Substitutions in a nanobody against an immunity protein 63 domain

The target was an immunity protein 63 domain-containing protein from Bacteroidota.

Target sequence: MNLLTTLQQYTSQIMDDPLLSGGQQEQKMIQVFDLCHFIDVYDHSLEIVDYKHKICVVKDRGVRKGIYFCDLIYNTRYCFDKWFYRRENITTTRNQLKIKELWFVSVVESLLSDDLTDSRAFVQKNGVKNLYDQIFYFNFSQSIIKKIN

Starting nanobody: QVQLQESGGGLVQAGGSLRLSCAASGRTDGILIMGWFRQAPGKEREFVAAITRYRGTTKYVDSVKGRFTISRDNSKNTVYLEMNSLKPEDTAVYYCGAGTGFNIVRFSPSTVAYWGQGTQVTVSS

Predicted complex (target, then binder):
Amino acid sequence: MNLLTTLQQYTSQIMDDPLLSGGQQEQKMIQVFDLCHFIDVYDHSLEIVDYKHKICVVKDRGVRKGIYFCDLIYNTRYCFDKWFYRRENITTTRNQLKIKELWFVSVVESLLSDDLTDSRAFVQKNGVKNLYDQIFYFNFSQSIIKKIN
Amino acid sequence: QVQLQESGGGLVQAGGSLRLSCAASGRTDGILIMGWFRQAPGKEREFVAAITRYRGTTKYVDSVKGRFTISRDNSKNTVYLEMNSLKPEDTAVYYCGAGTGFNIVRFSPSTVAYWGQGTQVTVSS
């Protein structure tokens, strides 16, 4: 199933869900869009398993991996939720979602440069390297992904 | 497939304002970028402004920055171009374009998947 067909199916599911408010629909649409965009840029072979939770689940060559998108510039709701920076919550999430790796994706929107300074500072301040197995910079506007090591 | 319907063009005096609309219908769930292009007589179609569907990232050509504003209403599959402080050199046919790619930086006449029919904007001095 290609990414455009997948996006079409998930968009319809979100918009048709009677339990979601308009605001919840918007947040889930952003998440599925970010996930599909990330897969398109990073690795087309990633298979989406679950996009409905705040941590998305993909299969990478059969290995389950969780992905958390953190919007540093435009959506403070995701990045300021302390829940995602507490070891207890991360450990529980790994077990509940049966994931081997958990990825942190710092989403940035800039037309000018791929400066990683703010992303690196945020990662260091919140101890992200101690909690997440892979850390990415993702410039949404330029479709550029870089690892933060 | 996807149909794009522009509206809101017309004749306006320099310094005036217009609001263009582009409504998308059909199988629109694959459309990720929508925007506006314009073509003056004897010239090539040029990029004016674009907006991404879900994050609302915008891009403008330098000549319209600060004067034009692109926005969207996803519930109506519609994008708008608010044009203020219009100049005679803004006179053109304005086309709505839609793309299926994620990269707004590369959104150009060659990457547009669907075009509208165009709406005339004429700015008199």

Every structure and binding outcome here was computed from a model of the interface, not measured.

With R55->I in CDR2, the binder was predicted to bind far less readily than the starting design, which remained the reference. The arginine had formed salt bridges with target D34, D71 and E109. Isoleucine offers that acidic patch no countercharge, which may explain why no reliable binding pose emerged.

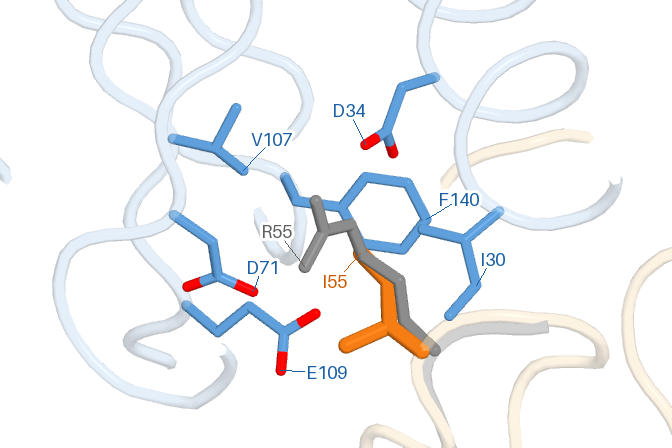
R55->I laid onto the earlier pose near target D34, D71 and E109, with the old side chain gray, the new one orange and target residues blue. Here and below, any dashes link polar atoms that lie close in one sampled model; some don't hold up in repeat predictions, and the text doesn't count them.

For D29->N and L32->G in CDR1 with T52->Q in CDR2, predicted affinity increased. Where D29 had only rested against target Q8, N29 hydrogen-bonded to the Q8 backbone and to target T11 and S12. G32 surrendered most of leucine's packing against target L7 and F33, Q52 still met target F140, and binder N103 gained a hydrogen bond to target S143. The new bonds may have helped, though no substitution could be credited alone. This became the reference.

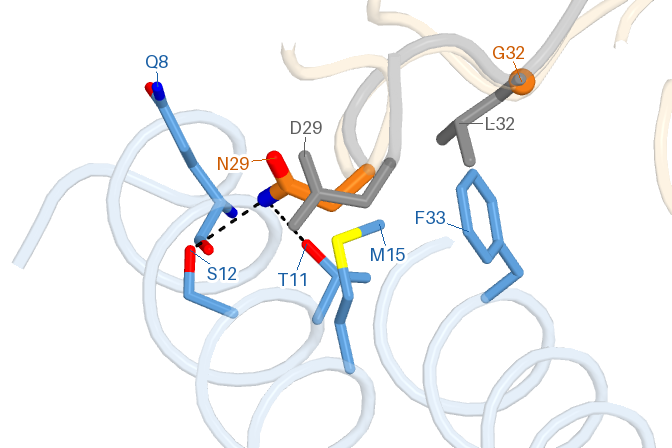
D29->N and L32->G near target Q8, T11, S12 and F33, with the old binder laid onto the new pose.

Under Y54->F and T57->D in CDR2 with F102->L in CDR3, the modelled interaction was strongly disfavoured. Y54 had contacted target M29 and F33, T57 had hydrogen-bonded to target E109, and F102 had lain against the target's helices. Repulsion from E109 and poorer packing were plausible causes, but there was no trustworthy pose to check.

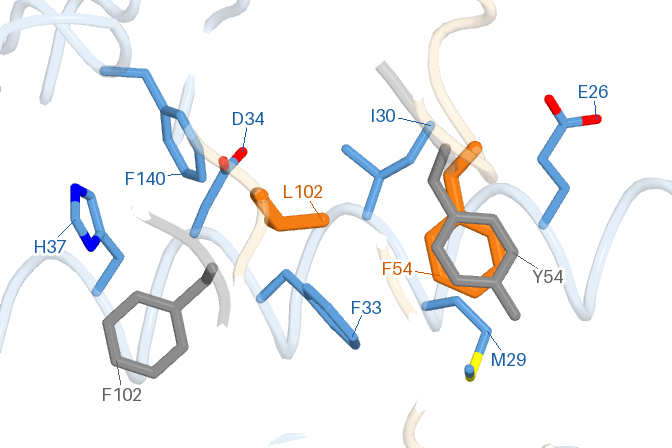
F102->L and Y54->F beside target M29, F33 and H37.

F102->K alone was expected to weaken binding greatly. The ring had nestled among target L7, F33, C36, H37 and D40. The lysine variant could not be placed reliably, suggesting that a flexible, charged chain suited this site poorly despite the nearby aspartate.

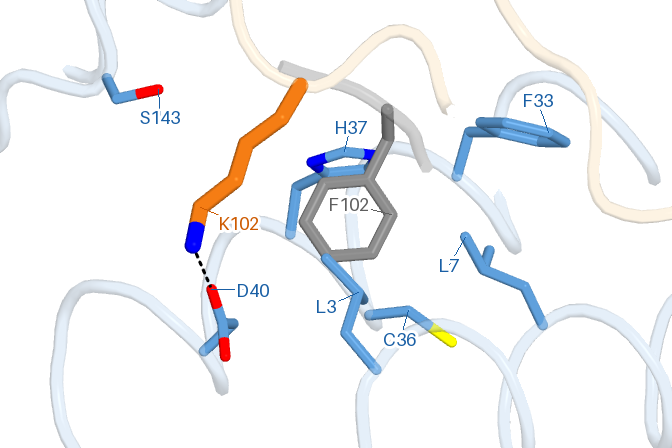
F102->K among target L7, F33, H37 and D40.

With G30->A in CDR1, the binder was predicted to bind about as before. Glycine had grazed target T11 and F33, whereas alanine leaned on target Q8, apparently too small a change to matter. It was not kept.

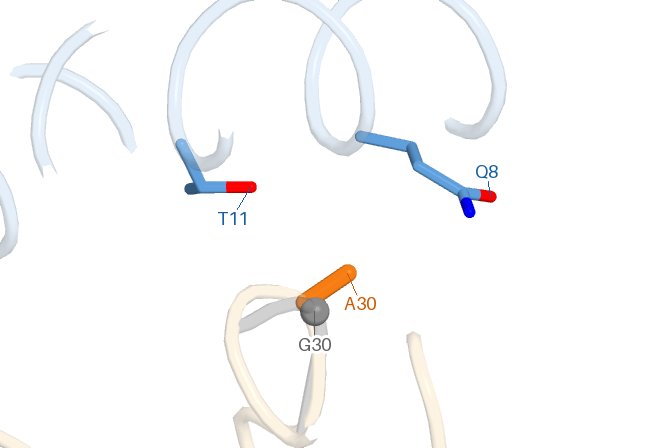
G30->A beside target Q8 and T11.

For V105->R in CDR3, predicted affinity was roughly maintained. Arginine preserved the packing against target Q142 and added a hydrogen bond to it, while target S12 switched its hydrogen bond from binder N29 to R27. The added bond perhaps only replaced one to water, and the reference stood.

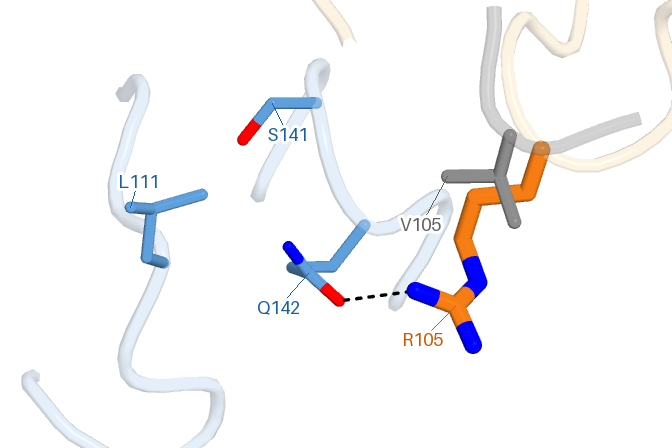
V105->R near target L111, S141 and Q142.

Under R27->S, Y54->N and N103->Y, one in each CDR, the computed interaction was heavily disfavoured. These removed the side chains that had formed a salt bridge with target D16, covered target M29 and F33, and hydrogen-bonded to target S143, respectively. No dependable pose resulted, and the blame could not be apportioned.

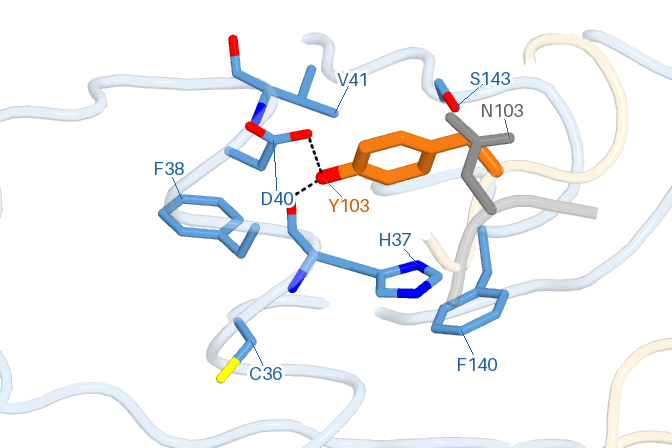
N103->Y near target D40, V41 and S143.

The reversions N29->D and G32->L, together with T57->S, were expected to leave binding essentially unchanged. The hydrogen bonds of binder N29 and N103 disappeared, but L32 reached target L4, and S57 kept the bond to target E109 while touching F140. New packing may have offset the polar losses. The reference was retained.

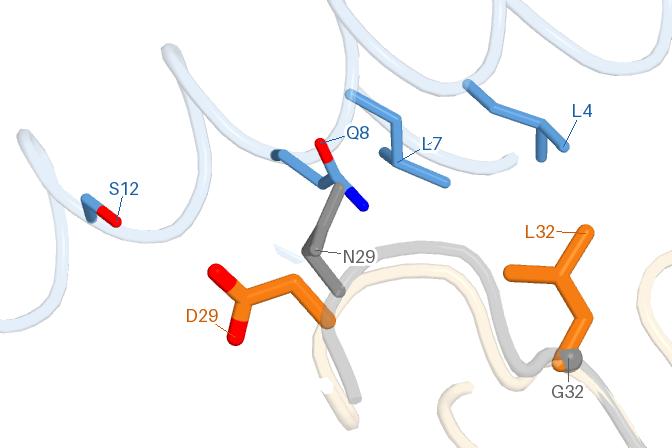
N29->D and G32->L near target L4, L7 and Q8, with the old binder laid onto the new pose.

With F102->L by itself, the binder was predicted to bind less readily. Leucine still met target F33, C36 and H37 but no longer reached L7 or D40. Hydrophobicity alone seemed insufficient without the breadth of the ring.

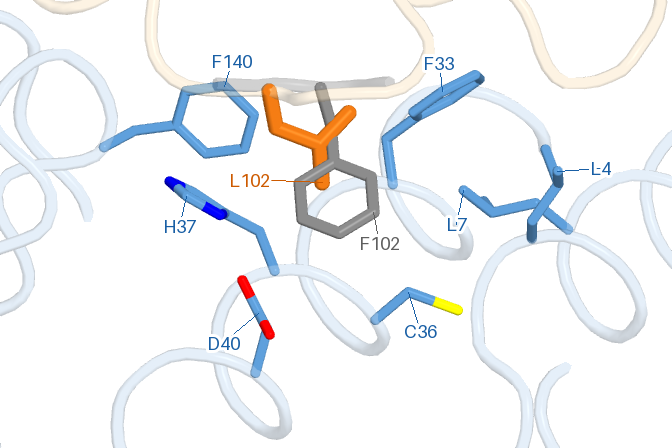
F102->L among target L7, F33, C36, H37 and D40.

For R55->L with F102->S, predicted affinity fell sharply. Leucine could not reproduce the salt bridges to target D34 and D71, and serine was probably too small and polar to replace the ring beside target F33. Either loss might explain the lack of a credible pose.

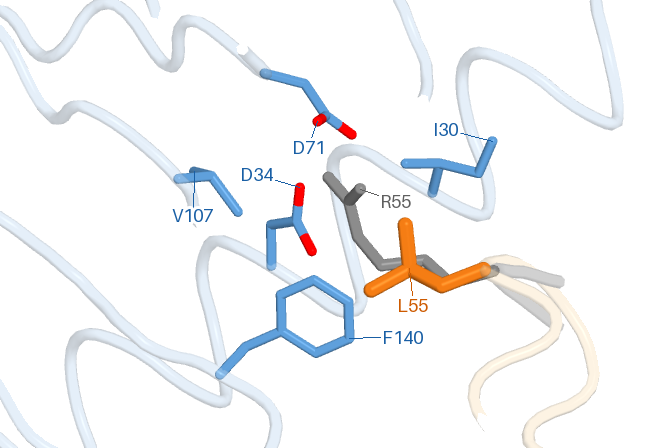
R55->L laid onto the earlier pose near target D34, D71 and F140.

Under N29->Q and R55->V, the modelled interaction was strongly disfavoured, with no settled pose. The longer amide may have disturbed the bonds to target T11 and S12, but given the isoleucine result, losing the charge beside target D34 and D71 seemed the likelier cause.

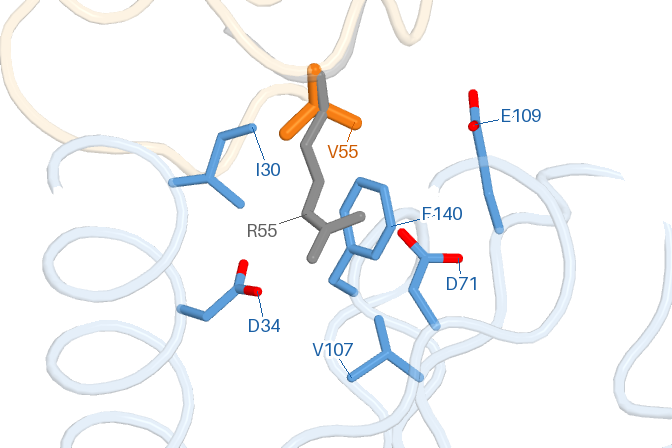
R55->V laid onto the earlier pose near target D34, D71 and E109.

N29->S with F102->I was expected to weaken binding severely. Serine shortened the side chain facing target T11 and S12, and branched isoleucine replaced the flat ring against target F33 and H37. A poor fit there was possible, though the complex was too uncertain to show it.

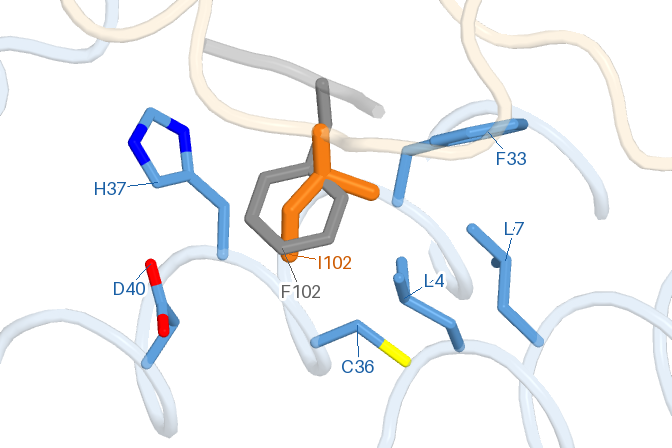
F102->I among target L7, F33, C36 and H37.

With T57->H, the binder was predicted to bind less readily. Histidine kept the hydrogen bond to target E109 and packed against it and S141, so the local contacts did not explain the decline. Binder F102 did lose contact with target F33, hinting that the extra bulk shifted the interface.

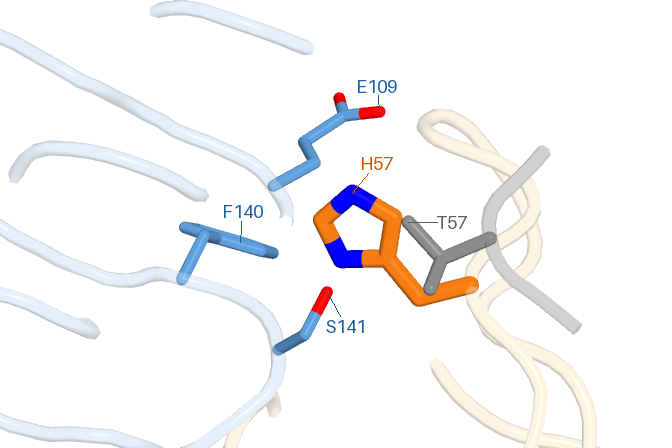
T57->H beside target E109, F140 and S141.

For N29->S with F102->V, computed affinity dropped steeply. Serine retained hydrogen bonds to target T11 and S12 but lost Q8 and M15. Valine kept target F33 and H37 and picked up F140, while giving up L7, C36 and D40. That lost packing echoed the leucine variant, although serine may have contributed.

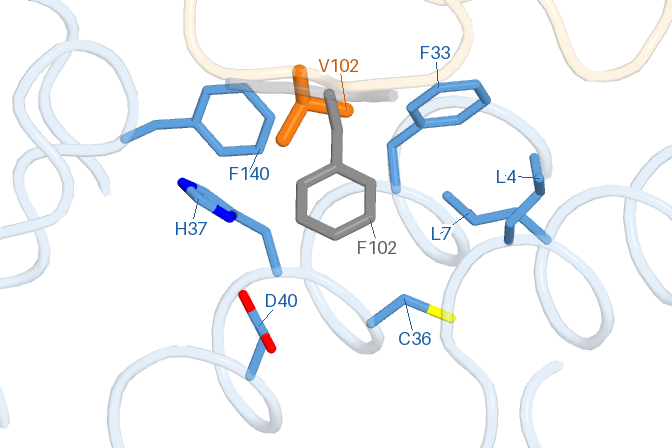
F102->V near target F33, H37 and F140.

Under T57->E, the predicted interaction was disfavoured. Threonine's hydrogen bond to target E109 gave way to a close approach of like charges, which probably cost more than a new hydrogen bond to target S141 repaid.

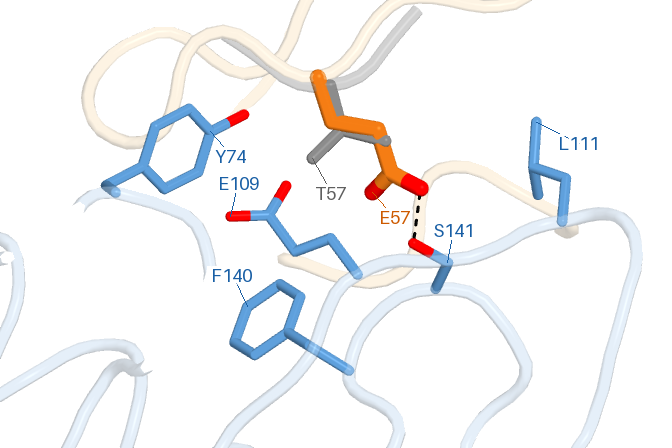
T57->E beside target E109 and S141.

N103->Q in CDR3 was expected to strengthen binding greatly. Asparagine had hydrogen-bonded to target S143 in a loop. Glutamine, one methylene longer, bonded instead to target D40 in a helix and lay against V41 and S143. Binder Y54 also gained contact with target I30, while Q52 left target F140. The extra reach probably let the amide combine a hydrogen bond with packing, and this design became the reference.

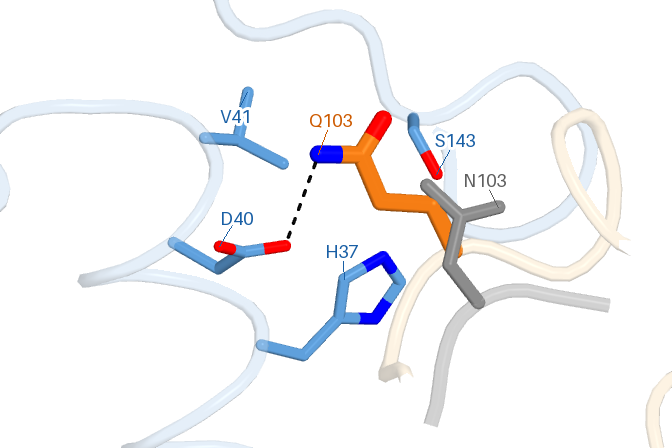
N103->Q among target H37, D40, V41 and S143.

With G32->L in CDR1 and G56->R in CDR2, the binder was predicted to bind more readily. G32 had only brushed target F33, whereas leucine settled against target L4 and L7. Binder N29 lost its bonds to target T11 and moved from the backbone of Q8 to its side chain. Position 56 made no stable contact before or after. The hydrophobic packing was the more visible explanation, but a longer-range effect of arginine's charge could not be excluded. Both substitutions entered the reference.

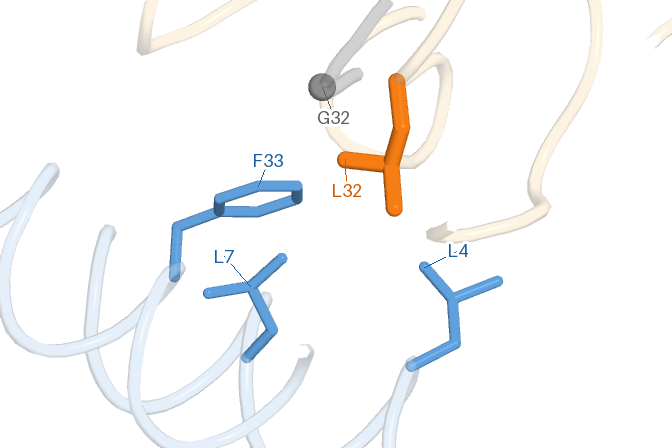
G32->L beside target L4, L7 and F33.

For R55->A with F102->W, predicted affinity decreased drastically, and no reliable complex emerged. Alanine removed the salt bridges to target D34 and D71. Tryptophan may have crowded a site where phenylalanine by now also touched target L3 and L4, but it was never tested alone.

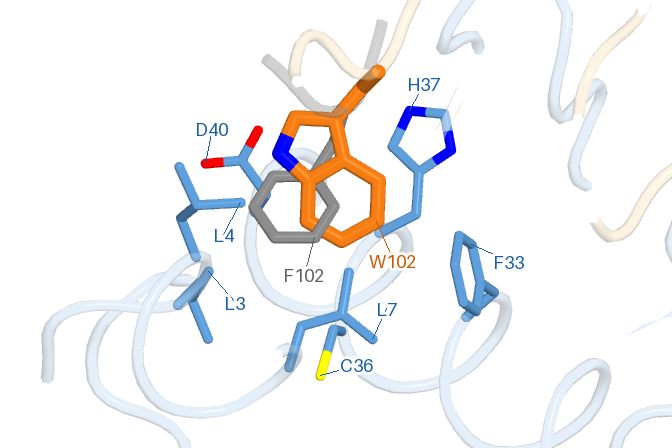
F102->W among target L3, L4, L7, F33 and H37.

The best design therefore carried D29->N, T52->Q, G56->R and N103->Q, with L32 restored, and was predicted to bind far better than the start through a confidently modelled interface.

Final nanobody: QVQLQESGGGLVQAGGSLRLSCAASGRTNGILIMGWFRQAPGKEREFVAAIQRYRRTTKYVDSVKGRFTISRDNSKNTVYLEMNSLKPEDTAVYYCGAGTGFQIVRFSPSTVAYWGQGTQVTVSS

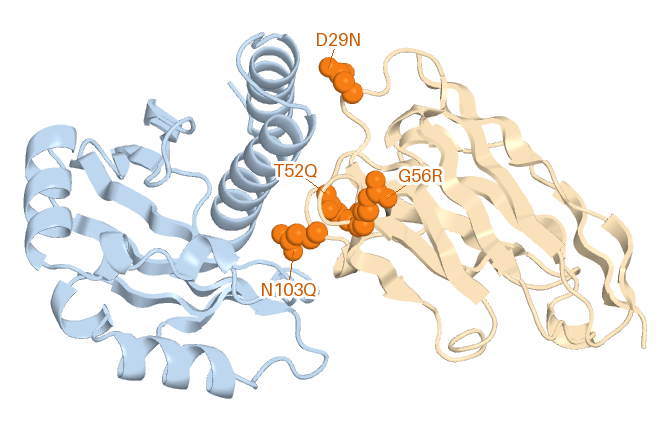
The final complex, with the target pale blue, the binder pale orange and side chains that differ from the start as orange spheres.

Overall, the predictions favoured arginine at binder position 55 against target D34 and D71, phenylalanine at 102 across the helical surface around target L7, F33, C36 and H37, and glutamine at 103 reaching target D40. Every design that replaced R55 or F102 fared worse. Position 57 suited a small hydroxyl side chain, with acidic or bulky residues best avoided near target E109. Leucine at 32 against target L4 and L7, tyrosine at 54 over target M29 and F33, and the amides at 29 and 52 had less direct support, having changed only in combinations. Positions 30 and 105 tolerated the substitutions tried. An added hydrogen bond was no guarantee of improvement, and the largest predicted gain came where one arrived with new packing while R55 and F102 stayed in place.